Replacements in a minibinder for a CHY zinc finger protein, tried one candidate at a time

The target is a CHY zinc finger protein from Lactobacillales, and the sequence shown may be one domain of it.

Target sequence: MSINYVQQIYGTQLDEAGRCCHYQKEEDVVALKCGRCQTYYACFKCHDEWETHHFHAIDRADLAPVMCGACHQTLSYEQYQTQRCPYCAHAFNPGCSLHHEIYFK

Starting minibinder, the first working design: LNLLAEADINGQMVRVYKKDVEKPQFEIRQAVKKAKSDRKRARLIRRLLRRYKRKFRRALKDPKVSNKEILIIPVMIRFLKHNLRKVLQ

A model of the two together, with the target as the first chain:
Amino acid sequence: MSINYVQQIYGTQLDEAGRCCHYQKEEDVVALKCGRCQTYYACFKCHDEWETHHFHAIDRADLAPVMCGACHQTLSYEQYQTQRCPYCAHAFNPGCSLHHEIYFK
Amino acid sequence: LNLLAEADINGQMVRVYKKDVEKPQFEIRQAVKKAKSDRKRARLIRRLLRRYKRKFRRALKDPKVSNKEILIIPVMIRFLKHNLRKVLQ
């Protein structure tokens, strides 16, 4: 049996675009990879609810630090900084800069 | 949207979605989180892996188990392996 898997976004009470119960604006579709556990979470609060460690900022040079929850395509840091998914054109929340140091190093 | 896995089982395309596994995945994470050490977390996860692998072998032989129920099991096994790797890092 050959199984085709999709990369999972984790979090609490996620909707179809990966928005969690903590951040629910239309643009809150970005999932972030923890630098320690290499798992995509909807936000650092979701990560810390599910894990025994706190979210670790990921190296900006990582190949895929971000995933768009709307289309499940992974993004580079540079693609994420355009504040729009290059694959599905979904806008990202520009206010995420308030948490930038939590997510990126 | 929210698709986790798909496979052709006996000529039927079968799909598993996040909602199909969300509750048991969260419950497992909470139990792992409550364990008092990484050694105990790894022991718990390995025990669950053995249980799910046995469940999969039995499900493949049981005509009363649906193709969707069959596919859910390897999705849960993948989830458990992912969590074991995180504990062992």
């Amino acid at each position: 049996m050959s199984i085709n898997y999709v990369q999972q976004i984790y979090g609490t009470q996620l909707d179809e675009a990966g928005r969690c119960c903590h951040y629910q604006k239309e643009e809150d579709v970005v999932a972030l990879k923890c630098g320690r556990c290499q798992t995509y979470y909807a936000c650092f609060k979701c990560h810390d609810e599910w894990e025994t460690h706190h979210f670790h900022a990921i190296d900006r040079a990582d190949l895929a630090p971000v995933m768009c929850g709307a289309c499940h395509q992974t993004l580079s840091y540079e693609q994420y900084q355009t504040q729009r998914c290059p694959y599905c054109a979904h806008a990202f929340n520009p206010g995420c800069s308030l948490h930038h140091e939590i997510y990126f190093k | 949207l929210n698709l986790l896995a798909e496979a052709d089982i006996n000529g039927q395309m079968v799909r598993v979605y996040k909602k199909d596994v969300e509750k048991p995945q969260f419950e497992i994470r909470q139990a792992v989180k409550k364990a008092k050490s990484d050694r105990k977390r790894a022991r718990l996860i390995r025990r669950l892996l053995r249980r799910y692998k046995r469940k999969f072998r039995r499900a493949l032989k049981d005509p009363k188990v649906s193709n969707k129920e069959i596919l859910i099991i390897p999705v849960m096994i993948r989830f458990l392996k992912h969590n074991l790797r995180k504990v062992l890092q």

Every structure and every outcome below is a structure prediction model's view of the interface; none is a laboratory measurement.

1. Position 74 lies in the binder's third helix. Relative to the working design, is the p.Pro74Leu candidate predicted to be a tighter or a looser binder of the target?
Result: Neither; predicted affinity about matches the reference, and the working design stays as it was. Pro74 packs against target Ile3. Leu74 reaches toward target Met1, Ile3 and Tyr5 but makes only marginal contact with each, and the binder's Phe56 loses its contact with Met1. The likely reading is that leucine's extra nonpolar surface is too loosely placed here to count for much.

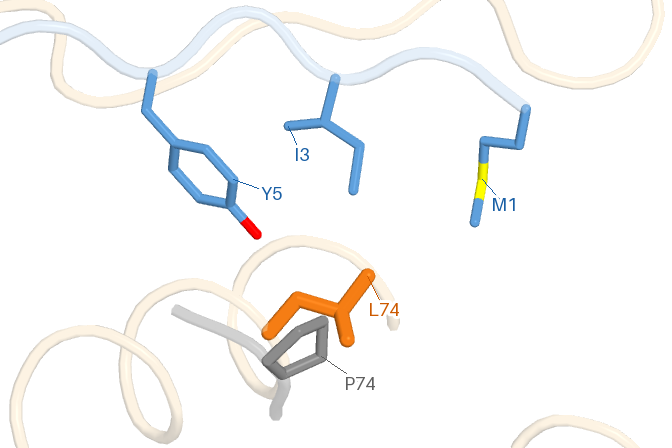
Close-up of p.Pro74Leu beside target residues Met1, Ile3 and Tyr5, with the old side chain gray, the new one orange and the target's residues blue. Only one of the repeated predictions is pictured each time, with dashes for its possible hydrogen bonds; the discussion ignores those that don't recur across predictions.

2. Position 29 is in the binder's first helix, facing target Trp50. Does p.Arg29Met+p.Pro74Leu favour binding or disfavour it, by prediction?
Result: It favours it, and both replacements are carried forward. Arg29 hydrogen-bonds to the backbone of target Trp50 and forms a salt bridge with target Glu51. Met29 gives up both and keeps its packing on Trp50, where the binder's Glu22 now packs too. Since p.Pro74Leu alone left the prediction about level, most of the gain plausibly comes from position 29, perhaps because an uncharged side chain suits the broad aromatic face of Trp50.

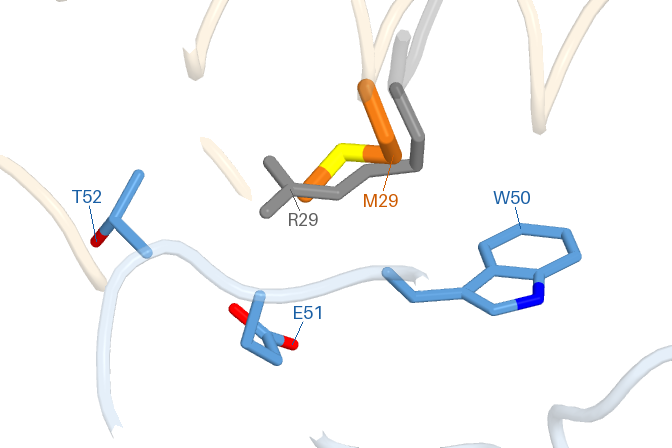
Close-up of p.Arg29Met beside target residues Trp50, Glu51 and Thr52.

3. Position 18 is also in the first helix, near target Leu14. What is the predicted net effect on binding when the working design is altered to give the p.Lys18Ala candidate?
Result: A net gain in predicted binding, so Ala18 is carried forward. Lys18 packs on target Leu14, while Ala18 has no steady contact with the target. The contact list alone therefore doesn't explain the gain. One inference is that a long, charged side chain is poorly matched to nonpolar Leu14, so that little is lost by trimming it.

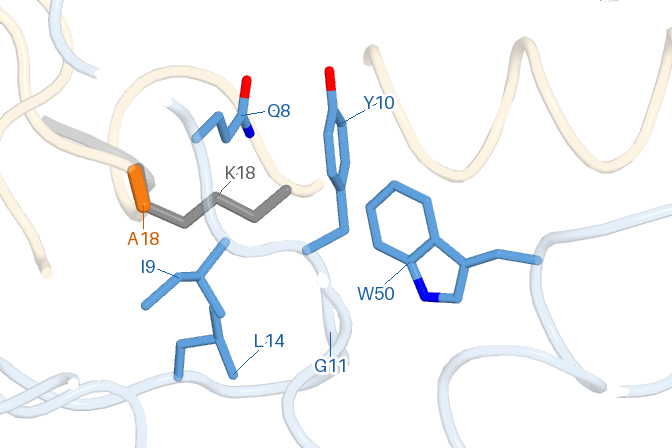
Close-up of p.Lys18Ala beside target residues including Leu14, Tyr10 and Trp50.

4. Position 3 sits in the loop at the start of the binder, close to target Val6. Would the p.Leu3Gly candidate be a stronger or a weaker one for binding the target?
Result: Stronger, the model predicts, and Gly3 joins the working design. Leu3 packs on target Val6; Gly3, with no side chain, only grazes it. The binder's Arg41 also loses its packing on target Thr52. Again the contacts fall while the prediction improves, so they don't account for the result. Perhaps this spot simply has little use for bulk.

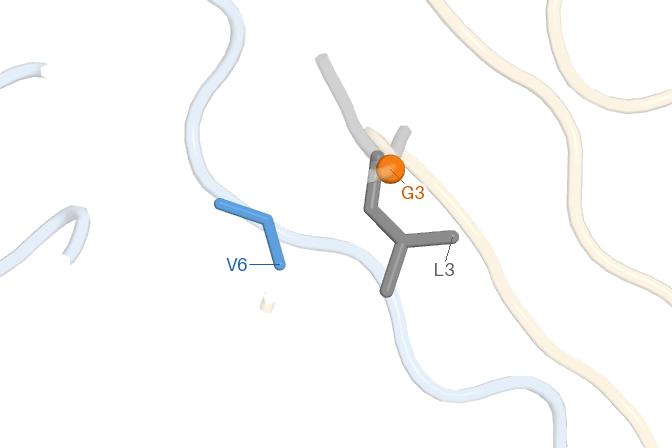
Close-up of p.Leu3Gly beside target Val6.

5. Phe26 is in the first helix against target Glu49 and Trp50; Arg78 is in the third helix against target Tyr5. Relative to the working design, is the p.Phe26Ile+p.Arg78Glu candidate predicted to bind more tightly or more loosely?
Result: More loosely, so neither replacement is kept. Ile26 still packs on Trp50 but loses Glu49, and Glu78 still packs on Tyr5. Nearby, the binder's Glu22 loses its packing on Trp50, and the hydrogen bond from Gln30 to the backbone of Glu49 disappears. The visible losses cluster around position 26, where isoleucine is smaller and not aromatic, but this pair can't show which replacement is responsible.

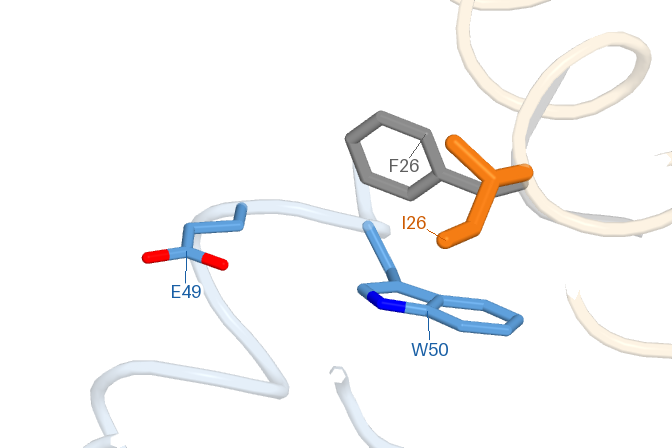
Close-up of p.Phe26Ile beside target residues Glu49 and Trp50.

6. Leu1 opens the binder's first loop, and Leu71 lies in the third helix. Does p.Leu1Pro+p.Leu71Pro favour predicted binding or disfavour it?
Result: Neither, it seems; the prediction is about level, and the working design is unchanged. Leu1 packs on target Val6, whereas Pro1 makes only slight contact with target His72. Leu71 packs on target Ile3, and Pro71 barely reaches it. In return, the binder's Ala5 packs on Ile3, Phe56 packs on target Met1, and Asp8 forms a backbone-to-backbone hydrogen bond with target Ser2. These gains may offset the losses.

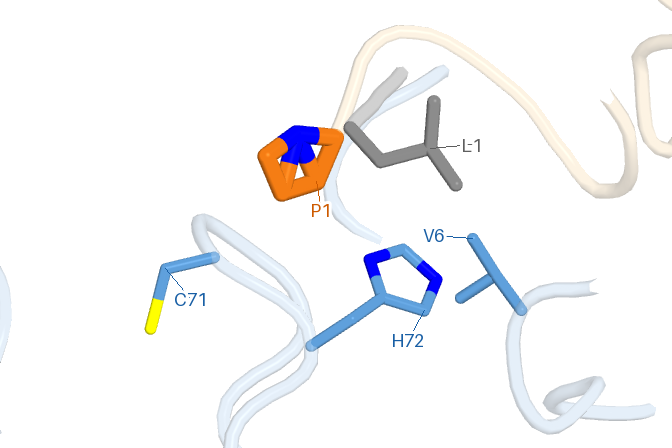
Close-up of p.Leu1Pro beside target residues Val6, Cys71 and His72.

7. Gly3 lies in the first loop beside target Val6, and Met29 packs on target Trp50. What is the predicted net effect on binding when the working design is altered to give p.Gly3Phe+p.Met29Trp?
Result: A large net loss in predicted binding, and both replacements are dropped. The model no longer settles on a trustworthy placement for this candidate, so there are no new contacts to compare. Both replacements add a bulky aromatic ring, and crowding is a reasonable suspicion, but the two effects can't be separated.

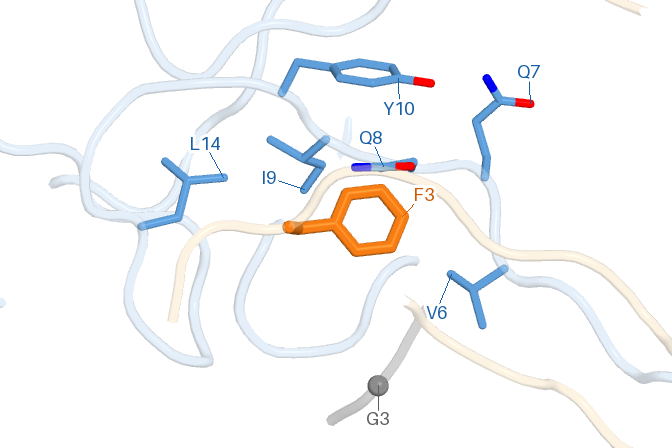
Close-up of p.Gly3Phe, laid onto the earlier design's pose, beside target residues including Val6, Gln8 and Leu14.

8. Here position 26 changes by itself. Would the p.Phe26Ile candidate be predicted stronger or weaker at binding the target?
Result: Weaker, it seems, so Phe26 stays. Ile26 keeps its packing on target Trp50 and loses target Glu49. The binder's Glu22 again leaves Trp50, and Gln30 again loses its hydrogen bond to the backbone of Glu49. This replacement is therefore enough to weaken the prediction without any change at position 78. A likely reason is that the larger, aromatic phenylalanine covers this patch better.

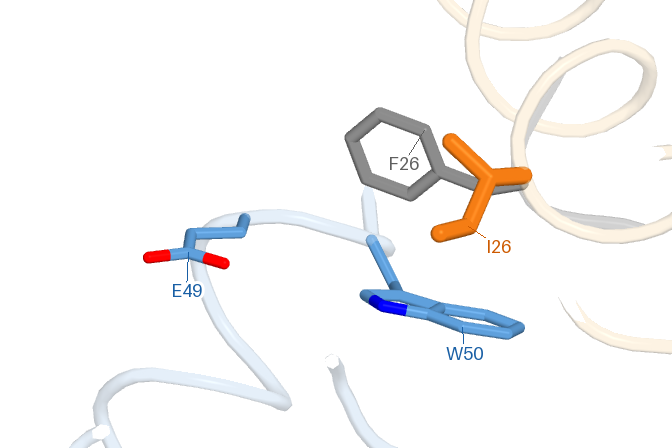
Close-up of p.Phe26Ile, made alone, beside target residues Glu49 and Trp50.

9. Gln25, in the first helix, hydrogen-bonds to target Gln8 and packs on target Trp50; Arg78, in the third, packs on target Tyr5. Relative to the working design, is p.Gln25Lys+p.Arg78Asp predicted to be a tighter or a looser binder?
Result: Much looser, so both original residues remain. Yet Lys25 keeps both of Gln25's contacts, and Asp78 packs on Tyr5 and hydrogen-bonds to it. The binder's Lys33 even gains packing on target Glu49, and Arg41 on target Thr52. The contacts don't explain so large a fall. Both replacements alter charge, which may matter, but neither can be blamed singly.

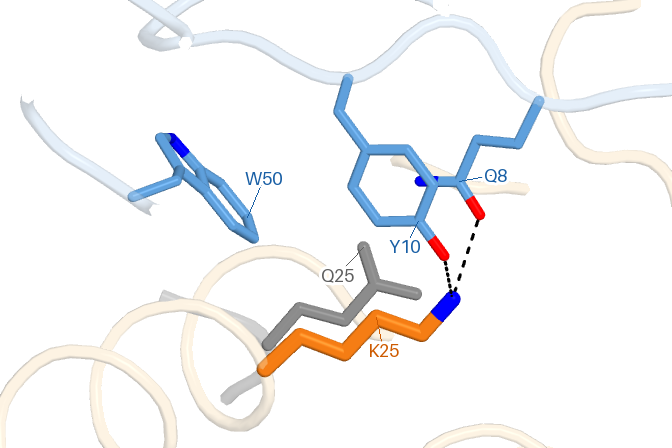
Close-up of p.Gln25Lys beside target residues Gln8, Tyr10 and Trp50.

10. Position 1 is in the opening loop near target Val6, and position 74 is in the third helix near target Ile3 and Tyr5. Does p.Leu1Ile+p.Leu74Phe favour predicted binding or disfavour it?
Result: It favours it, and both replacements are carried forward. Leu1 packs on Val6 alone, while Ile1 packs on target Asn4, Tyr5 and Val6. Leu74 only brushes Ile3 and Tyr5, while Phe74 packs firmly on both. The binder's Arg78 gains a hydrogen bond to Tyr5, and Tyr17 packs on target Glu16. Phenylalanine's larger aromatic surface probably suits Ile3 and Tyr5, though the two replacements share the credit.

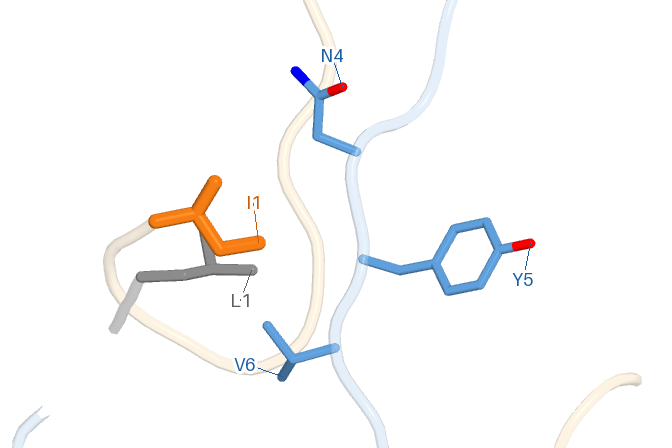
Close-up of p.Leu1Ile beside target residues Asn4, Tyr5 and Val6.

11. Ile1 packs on target Asn4, Tyr5 and Val6. Glu22, in the first helix, packs on target Thr12 and Trp50 and hydrogen-bonds to the backbone of target Gln13. What is the predicted net effect of giving the working design p.Ile1Leu+p.Glu22Thr?
Result: A large net loss in predicted binding, and neither is kept. The model finds no dependable placement, so the new contacts can't be read. Leu1 was present in earlier working designs, which makes Thr22 the likelier source of trouble: it is shorter and uncharged, and may not replace what Glu22 does. That remains an inference, as Thr22 was not tried alone.

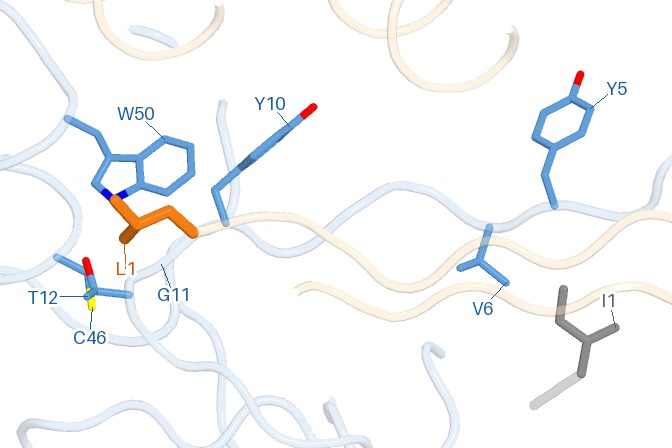
Close-up of p.Ile1Leu, laid onto the earlier design's pose, beside target residues including Tyr5, Val6 and Trp50.

12. Glu6 is in the binder's first strand, paired backbone to backbone with target Asn4; Phe26 packs on target Glu49 and Trp50. Would p.Glu6Gly+p.Phe26Met be a stronger or a weaker candidate, by prediction?
Result: Weaker, it seems, and the working design stands. Gly6 keeps the backbone hydrogen bond with Asn4. Met26 keeps Trp50 but loses Glu49, and the binder's Gln30 loses its hydrogen bond to the Glu49 backbone. Ile1 also loses target Tyr5 and Val6, while Lys33 gains packing on Trp50. Losing the aromatic ring at position 26 is a likely contributor, but the share due to Gly6 is unknown.

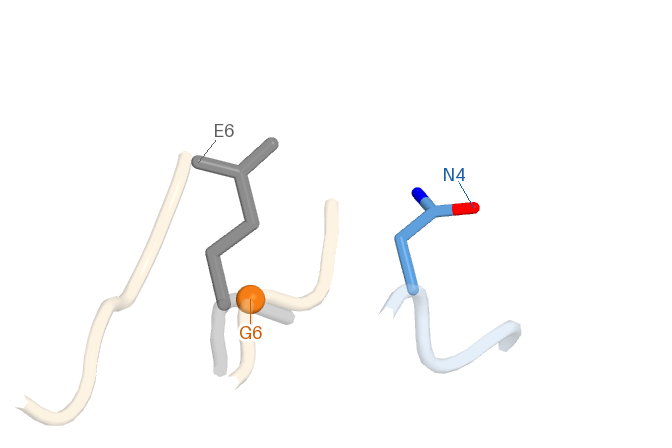
Close-up of p.Glu6Gly beside target Asn4.

13. Ala5 is in the first strand, packed on target Tyr5. Relative to the working design, is the p.Ala5Asn candidate predicted to be tighter or looser?
Result: Looser, so Ala5 stays. Asn5 makes only faint contact with target Asn4, Tyr5 and Val6, and the binder's Ile1 loses its packing on all three. Two gains don't make up for this in the prediction: Asp8 forms a backbone-to-backbone hydrogen bond with target Ser2, and Leu60 packs on target Met1. Asparagine's polar side chain is probably a poorer match than small, nonpolar alanine beside Tyr5.

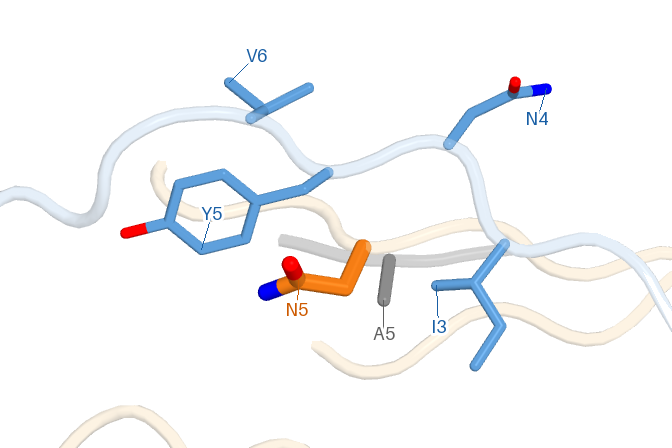
Close-up of p.Ala5Asn beside target residues Ile3, Asn4, Tyr5 and Val6.

14. Leu71 and Arg78 both lie in the third helix, against target Ile3 and Tyr5 respectively. Does p.Leu71Val+p.Arg78Gln favour predicted binding or disfavour it?
Result: Neither, it seems; the prediction is about level and nothing is carried forward. Val71, being smaller, barely touches Ile3. Gln78 keeps both the packing on Tyr5 and the hydrogen bond to it, and the binder's Leu60 gains packing on target Met1. It seems a polar, uncharged side chain can do arginine's visible work at position 78.

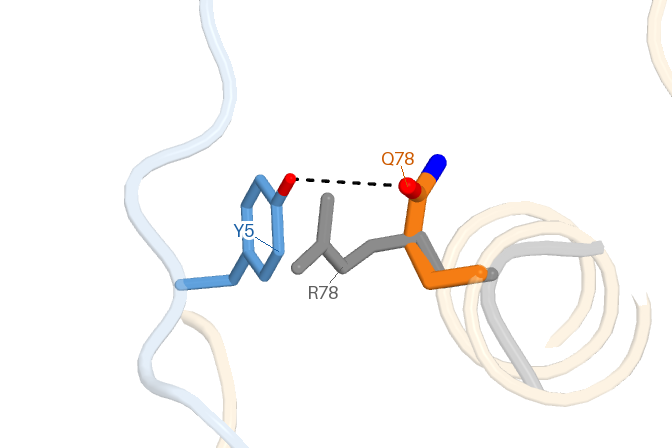
Close-up of p.Arg78Gln beside target Tyr5.

15. Leu71 packs on target Ile3. Lys86, near the end of the third helix, packs on target Cys37 and forms a salt bridge with target Glu51. What is the predicted net effect of p.Leu71Trp+p.Lys86Phe on the working design?
Result: A large net loss in predicted binding, so both are dropped. Trp71 still packs on Ile3. Phe86 packs on target Arg36, Cys37 and His53, but the salt bridge is gone, since phenylalanine carries no charge to pair with Glu51. The binder's Ile1 also loses target Asn4, Tyr5 and Val6, although Lys33 gains a hydrogen bond to the backbone of target Asp48. The lost charge pair may weigh heavily, but the pair of replacements leaves this unproven.

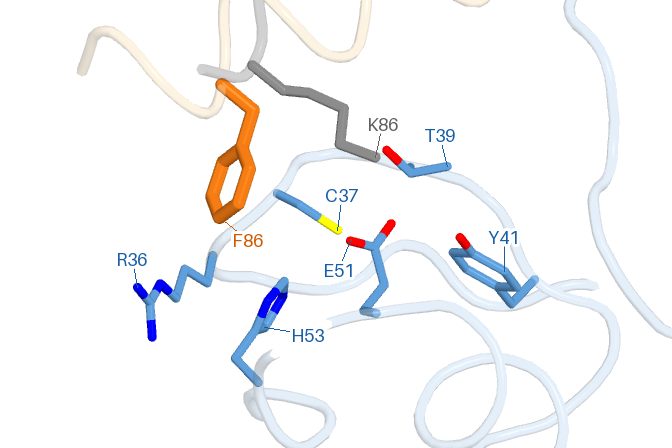
Close-up of p.Lys86Phe beside target residues including Arg36, Cys37, Glu51 and His53.

16. Arg41, in the binder's second helix, sits at the margin of the interface near target Thr52. Would the p.Arg41Tyr candidate be predicted stronger or weaker?
Result: Neither; it seems equivalent, and Arg41 is retained. Arg41 only skims Thr52, and Tyr41 has no steady contact with the target at all. With so little contact at stake, a level prediction is unsurprising.

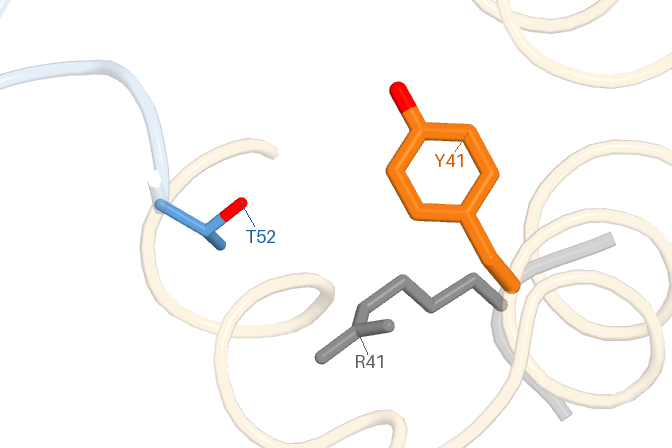
Close-up of p.Arg41Tyr beside target Thr52.

17. Ile9 is in the first strand, packed on target Met1. Relative to the working design, is the p.Ile9Met candidate predicted to be a tighter or a looser binder?
Result: Much looser, so Ile9 stays. The model loses its confident placement of the binder, leaving no reliable contacts for Met9. Both side chains are nonpolar, so polarity is not the answer. Methionine's longer, more flexible shape may fit less well, but the single contact with Met1 doesn't explain so large a fall.

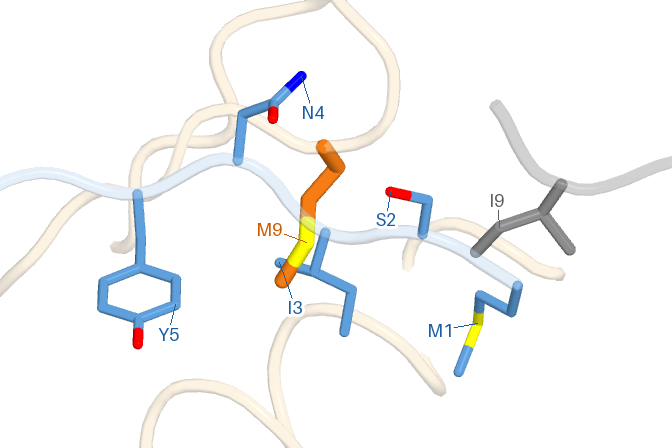
Close-up of p.Ile9Met, laid onto the earlier design's pose, beside target residues including Met1, Ile3 and Tyr5.

The best design overall is the working design from the tenth trial. It differs from the start by p.Leu1Ile+p.Leu3Gly+p.Lys18Ala+p.Arg29Met+p.Pro74Phe, and its predicted binding is far better than the starting design's.

Final minibinder: INGLAEADINGQMVRVYAKDVEKPQFEIMQAVKKAKSDRKRARLIRRLLRRYKRKFRRALKDPKVSNKEILIIFVMIRFLKHNLRKVLQ

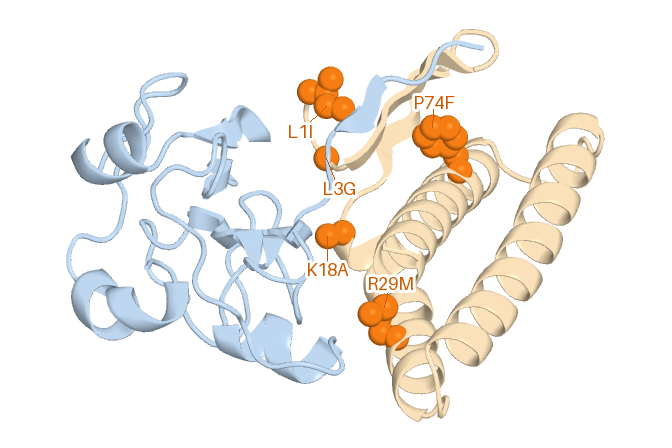
The whole final complex, with the target pale blue, the binder pale orange, and the side chains that differ from the start shown as orange spheres.

What this target wants from a binder, as far as the predictions go, begins at Trp50. They favour a nonpolar surface there: Phe26 is best left aromatic, as isoleucine alone weakens the prediction, and methionine does so in a pair. Met29 looks better than arginine, while tryptophan there appeared only in a failing pair. Around this patch, Glu22, Gln25, Gln30 and Lys33 supply polar contacts. Changing Glu22 or Gln25 came with large predicted losses, though never in isolation.

Along target residues 3 to 6, the binder's first strand pairs through its backbone. The predictions favour small, nonpolar Ala5 over asparagine, and Ile9 over methionine. They also favour glycine at position 3 and, where the first helix nears Leu14, alanine at position 18. Ile1 and Phe74 improved the prediction together, covering Tyr5 and its neighbours.

In the third helix, position 71 seems tolerant of smaller side chains. Position 78 tolerates glutamine, while acidic residues there occurred only in losing pairs. Keeping a positive charge at position 86, opposite Glu51, looks prudent, though its loss was tested only alongside Trp71. Position 41 matters little.

The predictions advise against trading away the aromatic ring at 26, putting a polar side chain at 5, or adding bulk at 3 and 29 together. They also warn against judging by contact counts alone: two of the favoured replacements, at positions 3 and 18, made fewer contacts than the residues they replaced.